Student: The target is a DUF2017 domain-containing protein from Acidimicrobiia.

Target sequence: MALFGSRSNPVARRRSDGSFDLVLAPELRETIGALLGELDELVAEGPGDPSLRRLAPPAYLDDADKDAEYQLLAGDELRSSRQQAIAAVQGSLAKDRLSEDDLWAWLQSLNALRLVVGTRLGIDDDHHEHDPDAEGPDAGLWSIYDFATWLQYSVLKALGG

Starting minibinder: MSLKERLEKELSKVYDEFYEEYKDNKPALTLVLINLIGAYKRLVKYADDKDFDIKGYAAYVKEQLSLLLFGSKKLEQ

The predicted pose of the binder on its target:
Amino acid sequence: MALFGSRSNPVARRRSDGSFDLVLAPELRETIGALLGELDELVAEGPGDPSLRRLAPPAYLDDADKDAEYQLLAGDELRSSRQQAIAAVQGSLAKDRLSEDDLWAWLQSLNALRLVVGTRLGIDDDHHEHDPDAEGPDAGLWSIYDFATWLQYSVLKALGG
Amino acid sequence: MSLKERLEKELSKVYDEFYEEYKDNKPALTLVLINLIGAYKRLVKYADDKDFDIKGYAAYVKEQLSLLLFGSKKLEQ
Repeated sequence: MALFGSRSNPVARRRSDGSFDLVLAPELRETIGALLGELDELVAEGPGDPSLRRLAPPAYLDDADKDAEYQLLAGDELRSSRQQAIAAVQGSLAKDRLSEDDLWAWLQSLNALRLVVGTRLGIDDDHHEHDPDAEGPDAGLWSIYDFATWLQYSVLKALGG
Repeated sequence: MSLKERLEKELSKVYDEFYEEYKDNKPALTLVLINLIGAYKRLVKYADDKDFDIKGYAAYVKEQLSLLLFGSKKLEQ
């Protein structure tokens, strides 16, 4: 039995006209809104935070001047697209009904959030070790990562259903 | 082989690696595909630049996907 069937989806449920009912609980909407607000501020402040490194993959590993030019042009487009997606999610949180495009903005925003939080947690290659039940300095970050993962997969199931 | 064809080949290898592990997890494969399509669209503009490190970029995208897929097995239950 699937926990995340479209009909019982705890985040969003597809309607016959192709729109979606946003059924995420209000306190969880406040939580994702706050998390994306912090992400948006971090991204807007520009480069420097090591947790952002996975948002902008390098294109020219052996030519720093060319990669800087690539990051200036293509990297700006990617950052702007993420900021637009975050803004679309923020605008959708007070709505009862979302478009498919709104949910694509959720997927893009949750990608970015999970990449940043996961990078801070050290989830960075094929050698992942974590104890999700561990108590320690990273427990809050693991809770955020797990929440964002649950949200993203719920949205994926709603879009696929 | 054109640089565009080389990019497609390298990203297809990344998909094939995740397919074997996640073939029974449609949301996970969808996430892989969405991210690979996005990576392709961002890079196709540069496909004719012989200095572009296509394999390095594909390895970086694979690293992103490994992170994004972490924890997805808990959601299969």

Tutor: All the structures and binding outcomes here are computed predictions, and none has been measured.

Student: What happens with Q64->S/L67->V in the binder?

Tutor: This candidate is predicted to be advantageous and becomes the best design so far. Both side chains in helix 3 shrink. S64 gives up glutamine's hydrogen bond to the backbone of target R54, while V67 still lies against target R54, L115, G118 and I123. Binder S66 also gains contact with target D124. Smaller residues may let the helix settle more comfortably, but neither substitution can take the credit alone.

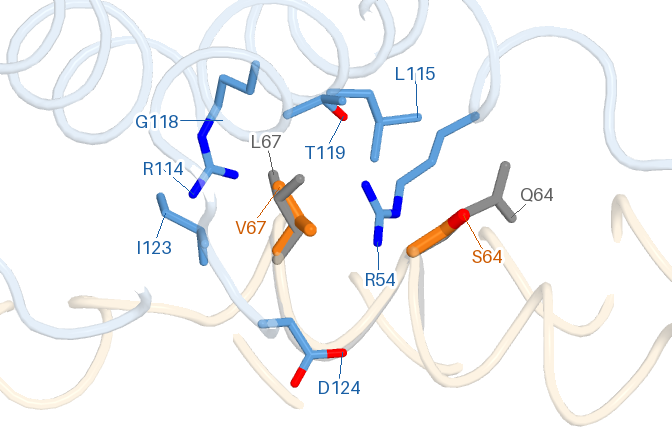
Q64->S/L67->V near target R54, L115, G118 and I123, with old side chains gray, new ones orange and target residues blue. Throughout, dashed lines are the polar contacts of just the one model drawn; only those that persist from model to model count as bonds in the text.

Student: What about L43->I/Y46->L in helix 2?

Tutor: The pair is predicted to be tolerated, with no real gain, so it is not kept. I43 makes fuller contact with target Y70 and reaches A59, while L46 trades target A74 for Y60. Binder D53 loses its backbone hydrogen bond to target A59, so gains and losses may cancel.

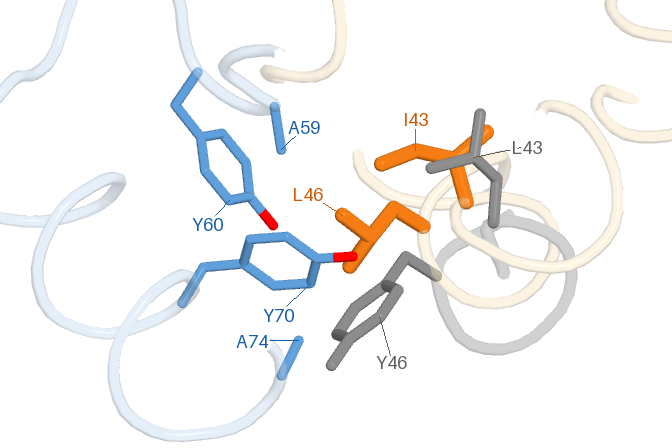
L43->I/Y46->L beside target A59, Y60, Y70 and A74.

Student: How does E63->R fare?

Tutor: It is predicted to be damaging, and E63 stays. The glutamate in helix 3 only grazes target R54 and D124. Arginine forms a salt bridge with target D126, but it also brings its positive charge close to target R54. That repulsion plausibly outweighs the new attraction.

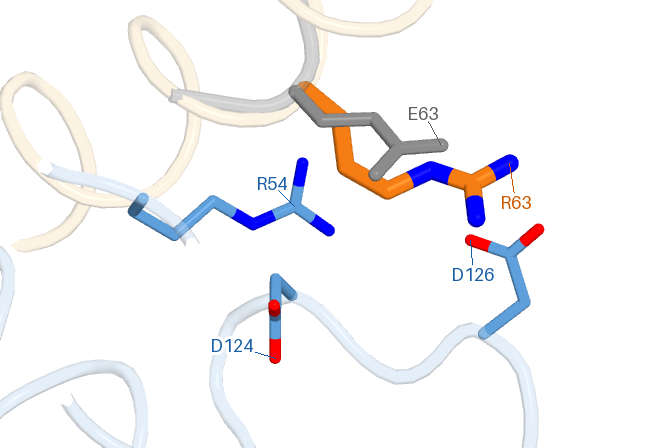
E63->R among target R54, D124 and D126.

Student: And L68->V, further along that helix?

Tutor: This one is predicted to be severely damaging and is dropped. Leucine rests against target N111, R114 and L115. Valine preserves the backbone hydrogen bond to R114, but its side chain retains only the L115 contact. Being shorter and branched close to the backbone, it probably cannot fill the same space.

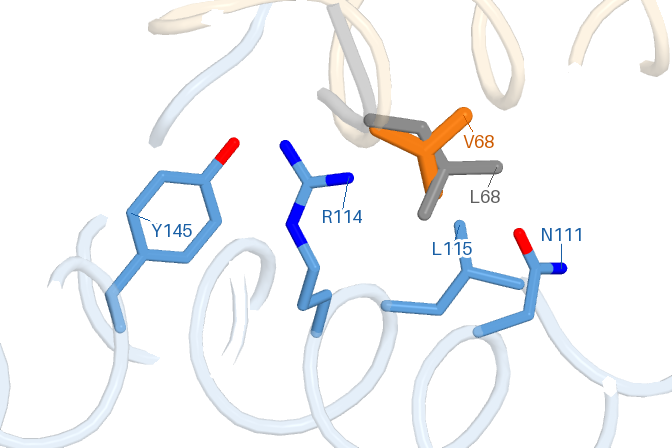
L68->V with target N111, R114, L115 and Y145.

Student: What does S64->Y do?

Tutor: The substitution is predicted to be damaging, so serine remains. Serine only skims target R54 and L115, whereas tyrosine presses against both and against P57. More contact is no guarantee of a better fit, and the ring may be too bulky for this part of helix 3.

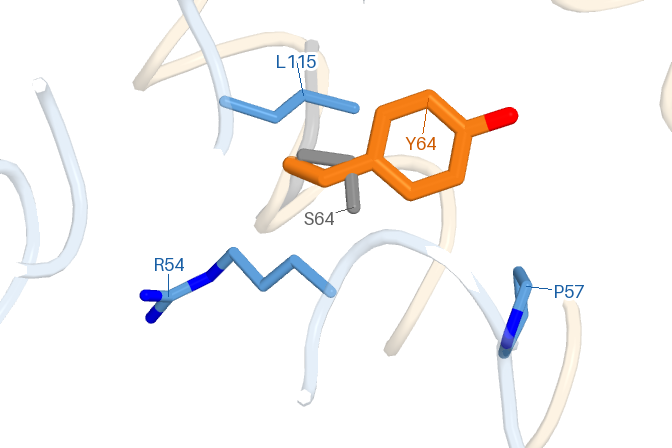
S64->Y beside target R54, P57 and L115.

Student: How about S72->F?

Tutor: It is predicted to be advantageous and joins the best design so far. Near the end of helix 3, serine contacts only target Y153, while phenylalanine also reaches T149 and L156. Elsewhere, binder N25 gains a hydrogen bond to target Y153. A likely explanation is that this largely nonpolar face of a target helix prefers a more hydrophobic partner than serine.

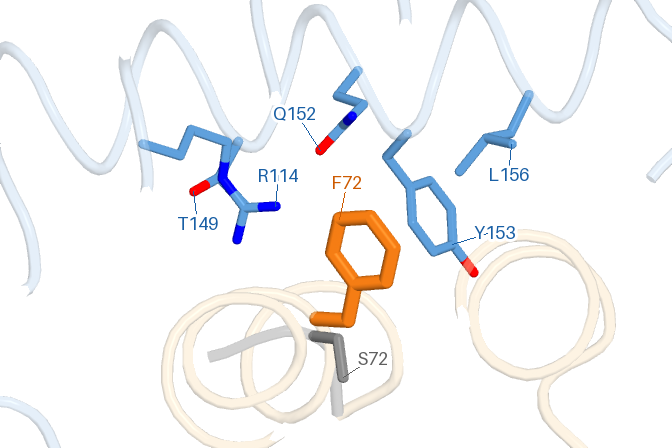
S72->F near target T149, Q152, Y153 and L156.

Student: What comes of L68->W?

Tutor: Tryptophan is predicted to be damaging, and leucine is retained. It touches the same target residues, N111, R114 and L115, and even adds a hydrogen bond to the N111 backbone, so the contacts alone do not explain the decline. Taken with valine, it suggests a site that suits leucine's particular size and shape.

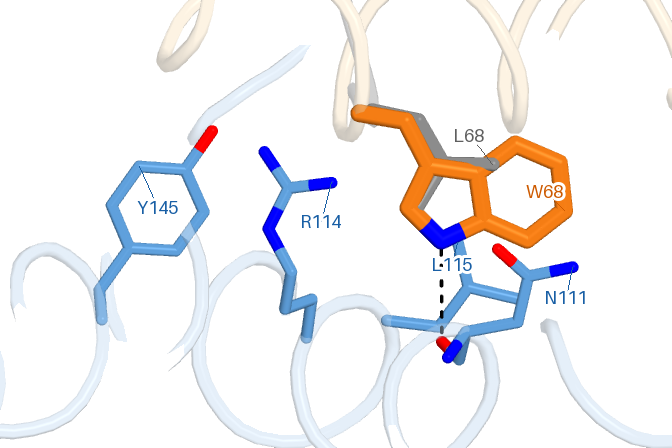
L68->W with target N111, R114, L115 and Y145.

Student: And Y57->Q?

Tutor: That is predicted to be tolerated, leaving the best design so far unchanged. Early in helix 3, tyrosine leans on target P57. Glutamine instead touches target A59 and hydrogen bonds to the backbone of P58. These seem to be comparable ways of meeting the same target loop.

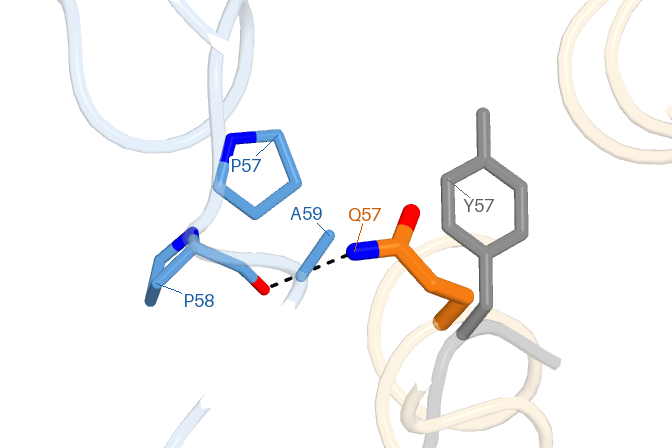
Y57->Q alongside target P57, P58 and A59.

Student: What is the outcome of D51->Y/F70->D?

Tutor: Together they are predicted to be tolerated, and neither is carried forward. In the binder's loop, Y51 loses the aspartate's salt bridge to target K66. In helix 3, D70 loses the ring's contacts with target H128 and W142, but stays against I123 and Y145, and its backbone hydrogen bonds to R114 and Y145. Those bonds may compensate, though the two effects cannot be separated.

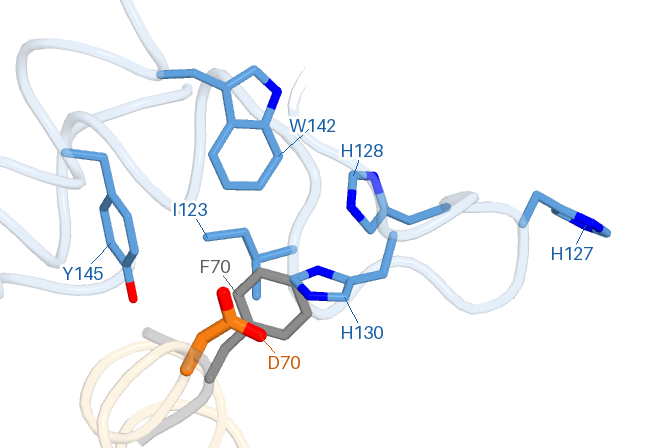
F70->D near target I123, H128, W142 and Y145.

Student: How does P27->I/Y46->L compare?

Tutor: This candidate is predicted to be tolerated, about level with the best design so far, and is set aside. At the start of helix 2, isoleucine meets target Y153, L156 and K157 just as proline does. At the other end, L46 keeps target Y70 but loses A74. Both replacements are hydrophobic, which may preserve enough of the original packing.

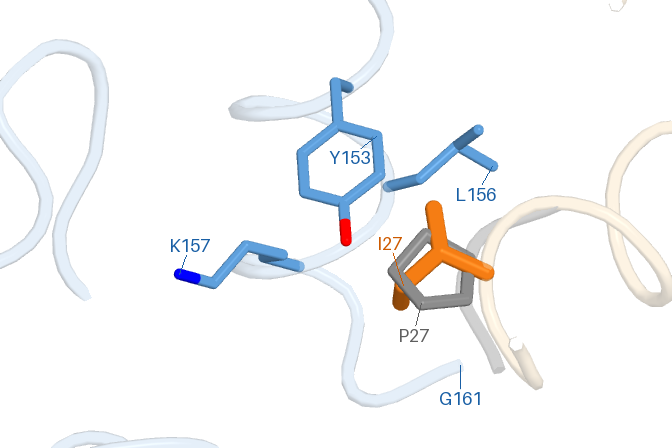
P27->I beside target Y153, L156 and K157.

Student: What about K26->I?

Tutor: It is predicted to be neutral, so K26 stays. Neither lysine nor isoleucine makes a lasting contact with the target from this helix 2 position. A salt bridge appears between binder K74 and target D146, but brings no evident benefit overall.

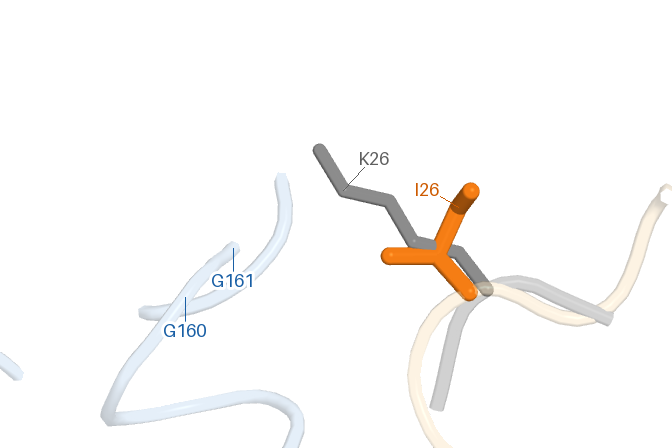
K26->I with target G160 and G161.

Student: And G56->E/F72->T, both in helix 3?

Tutor: The combination is predicted to be tolerated, without displacing the best design so far. E56 lies against target L61, which glycine hardly reaches. T72 keeps target Y153 but lets go of T149 and L156. Either the glutamate offsets a loss or position 72 does not need a ring, and this pair cannot tell us which.

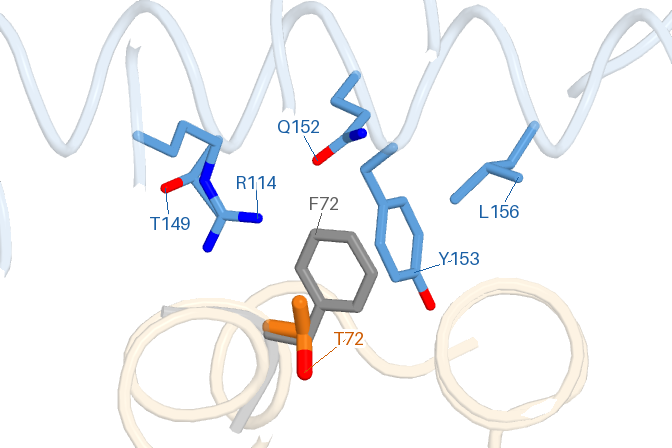
F72->T near target T149, Q152, Y153 and L156.

Student: What happens with F52->V?

Tutor: Valine is predicted to be advantageous, and this candidate becomes the best design so far. In the loop between binder helices 2 and 3, it touches target A59 and Y60 just as phenylalanine does. The differences lie around it: binder L43 now meets target A59 and Y70, and binder Y46 reaches target L73, although binder D49 loses its hydrogen bond to target Y60. The smaller side chain may give helix 2 room to fit more closely.

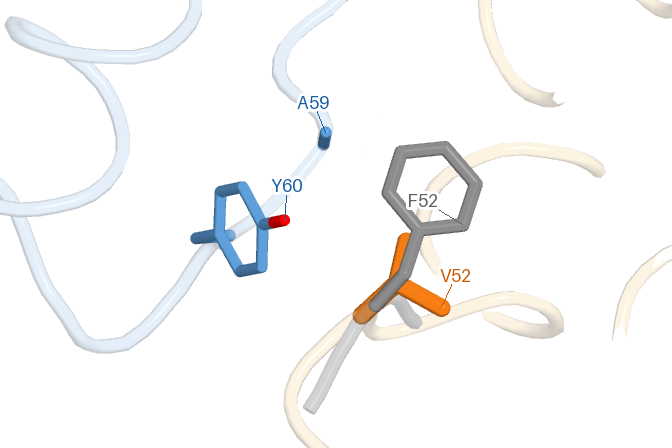
F52->V beside target A59 and Y60.

Student: How does F70->H turn out?

Tutor: It is predicted to be tolerated, and F70 remains. Histidine keeps the contacts with target I123, W142 and Y145 but loses H128. Its backbone hydrogen bonds to target R114 and Y145, while binder G71 loses its own bond to Y145. As the candidate with aspartate also suggests, this position seems able to accept polar residues.

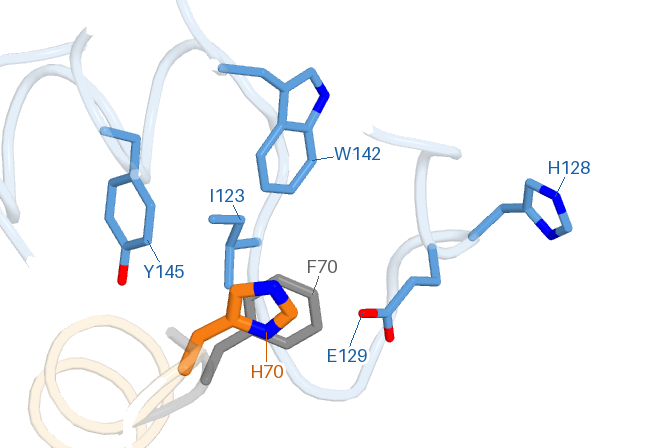
F70->H among target I123, H128, W142 and Y145.

Student: What does F72->V do?

Tutor: This substitution is predicted to be tolerated, with no advantage, so F72 is kept. Like threonine, valine holds on to target Y153 and loses T149 and L156, but here no second substitution could compensate. The ring's extra reach therefore looks dispensable. Its earlier benefit may come from simply offering more nonpolar surface than serine.

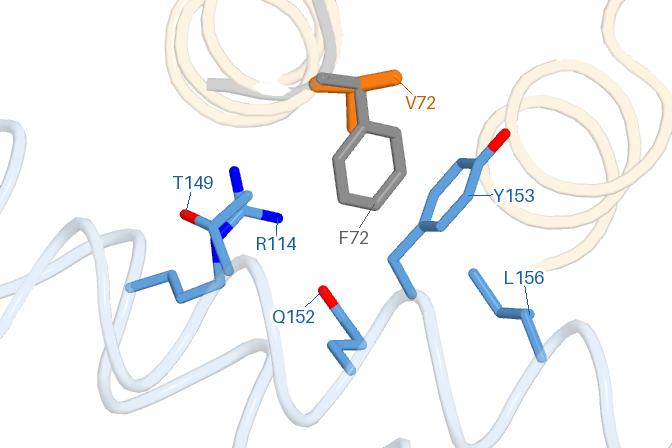
F72->V near target T149, Q152, Y153 and L156.

Student: And P27->W?

Tutor: The effect is predicted to be neutral, and proline stays. Tryptophan covers the same target Y153, L156 and K157 and extends to G160, while binder T30 loses contact with target L156. There appears to be room for a large residue here, but little reward for it.

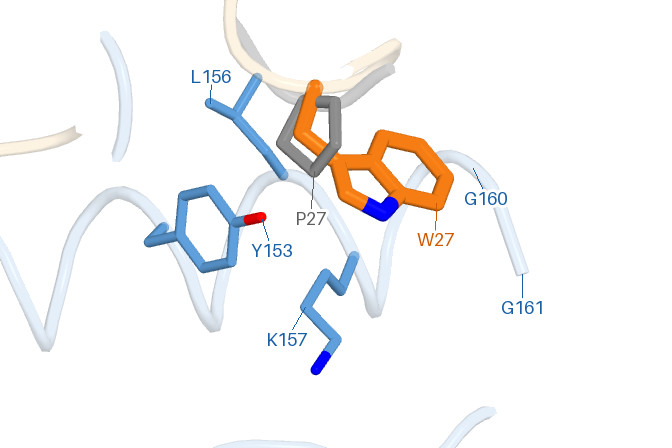
P27->W beside target Y153, L156, K157 and G160.

Student: What about P27->I/Y60->D in the binder?

Tutor: The pair is predicted to be tolerated and is not adopted. I27 again reproduces proline's contacts. In helix 3, binder Y60 lies along target R53, R54, P57 and P58 and hydrogen bonds to the R53 backbone, whereas aspartate only brushes the two prolines. The contacts do not explain why losing so much costs so little.

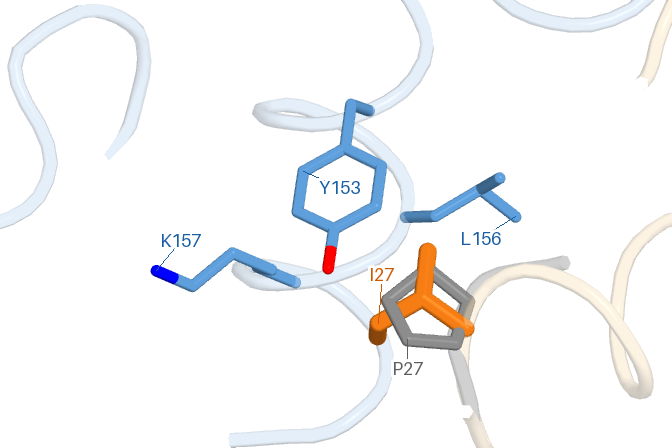
P27->I with target Y153, L156 and K157.

Student: Which design comes out best overall?

Tutor: The one carrying F52->V/Q64->S/L67->V/S72->F. It is predicted to be far better than the starting design, and its interface is modelled with confidence.

Its sequence: MSLKERLEKELSKVYDEFYEEYKDNKPALTLVLINLIGAYKRLVKYADDKDVDIKGYAAYVKESLSVLLFGFKKLEQ

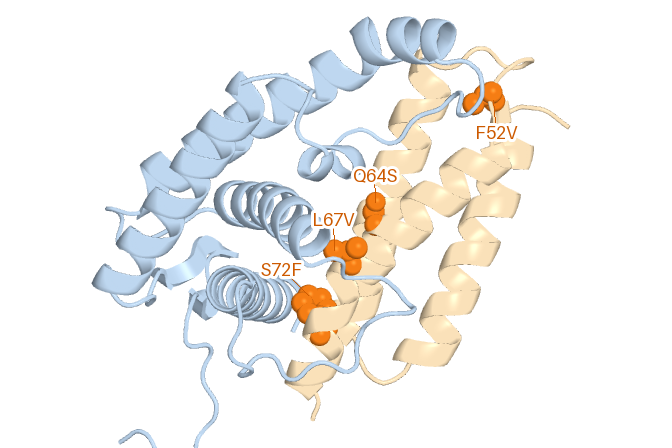
The final complex, with the target pale blue, the binder pale orange and the side chains from F52->V/Q64->S/L67->V/S72->F as orange spheres.

Student: So what does this target want from a binder?

Tutor: The predictions favor a close fit between binder helix 3 and the target surface around R54, N111, R114 and L115. Leucine at binder position 68 is the clearest preference, since tryptophan does worse and valine far worse. Beside it, they favor small S64 and compact V67, whose benefit is seen only as a pair. They also favor valine over phenylalanine at loop position 52, against target A59 and Y60, and a hydrophobic residue at 72 against target Y153, where valine serves about as well as phenylalanine.

Binder positions 26, 27, 57 and 70 look more permissive. The things to avoid are resizing L68, putting a bulky ring at 64, and placing a positive charge at 63 next to target R54, even where such changes add contacts.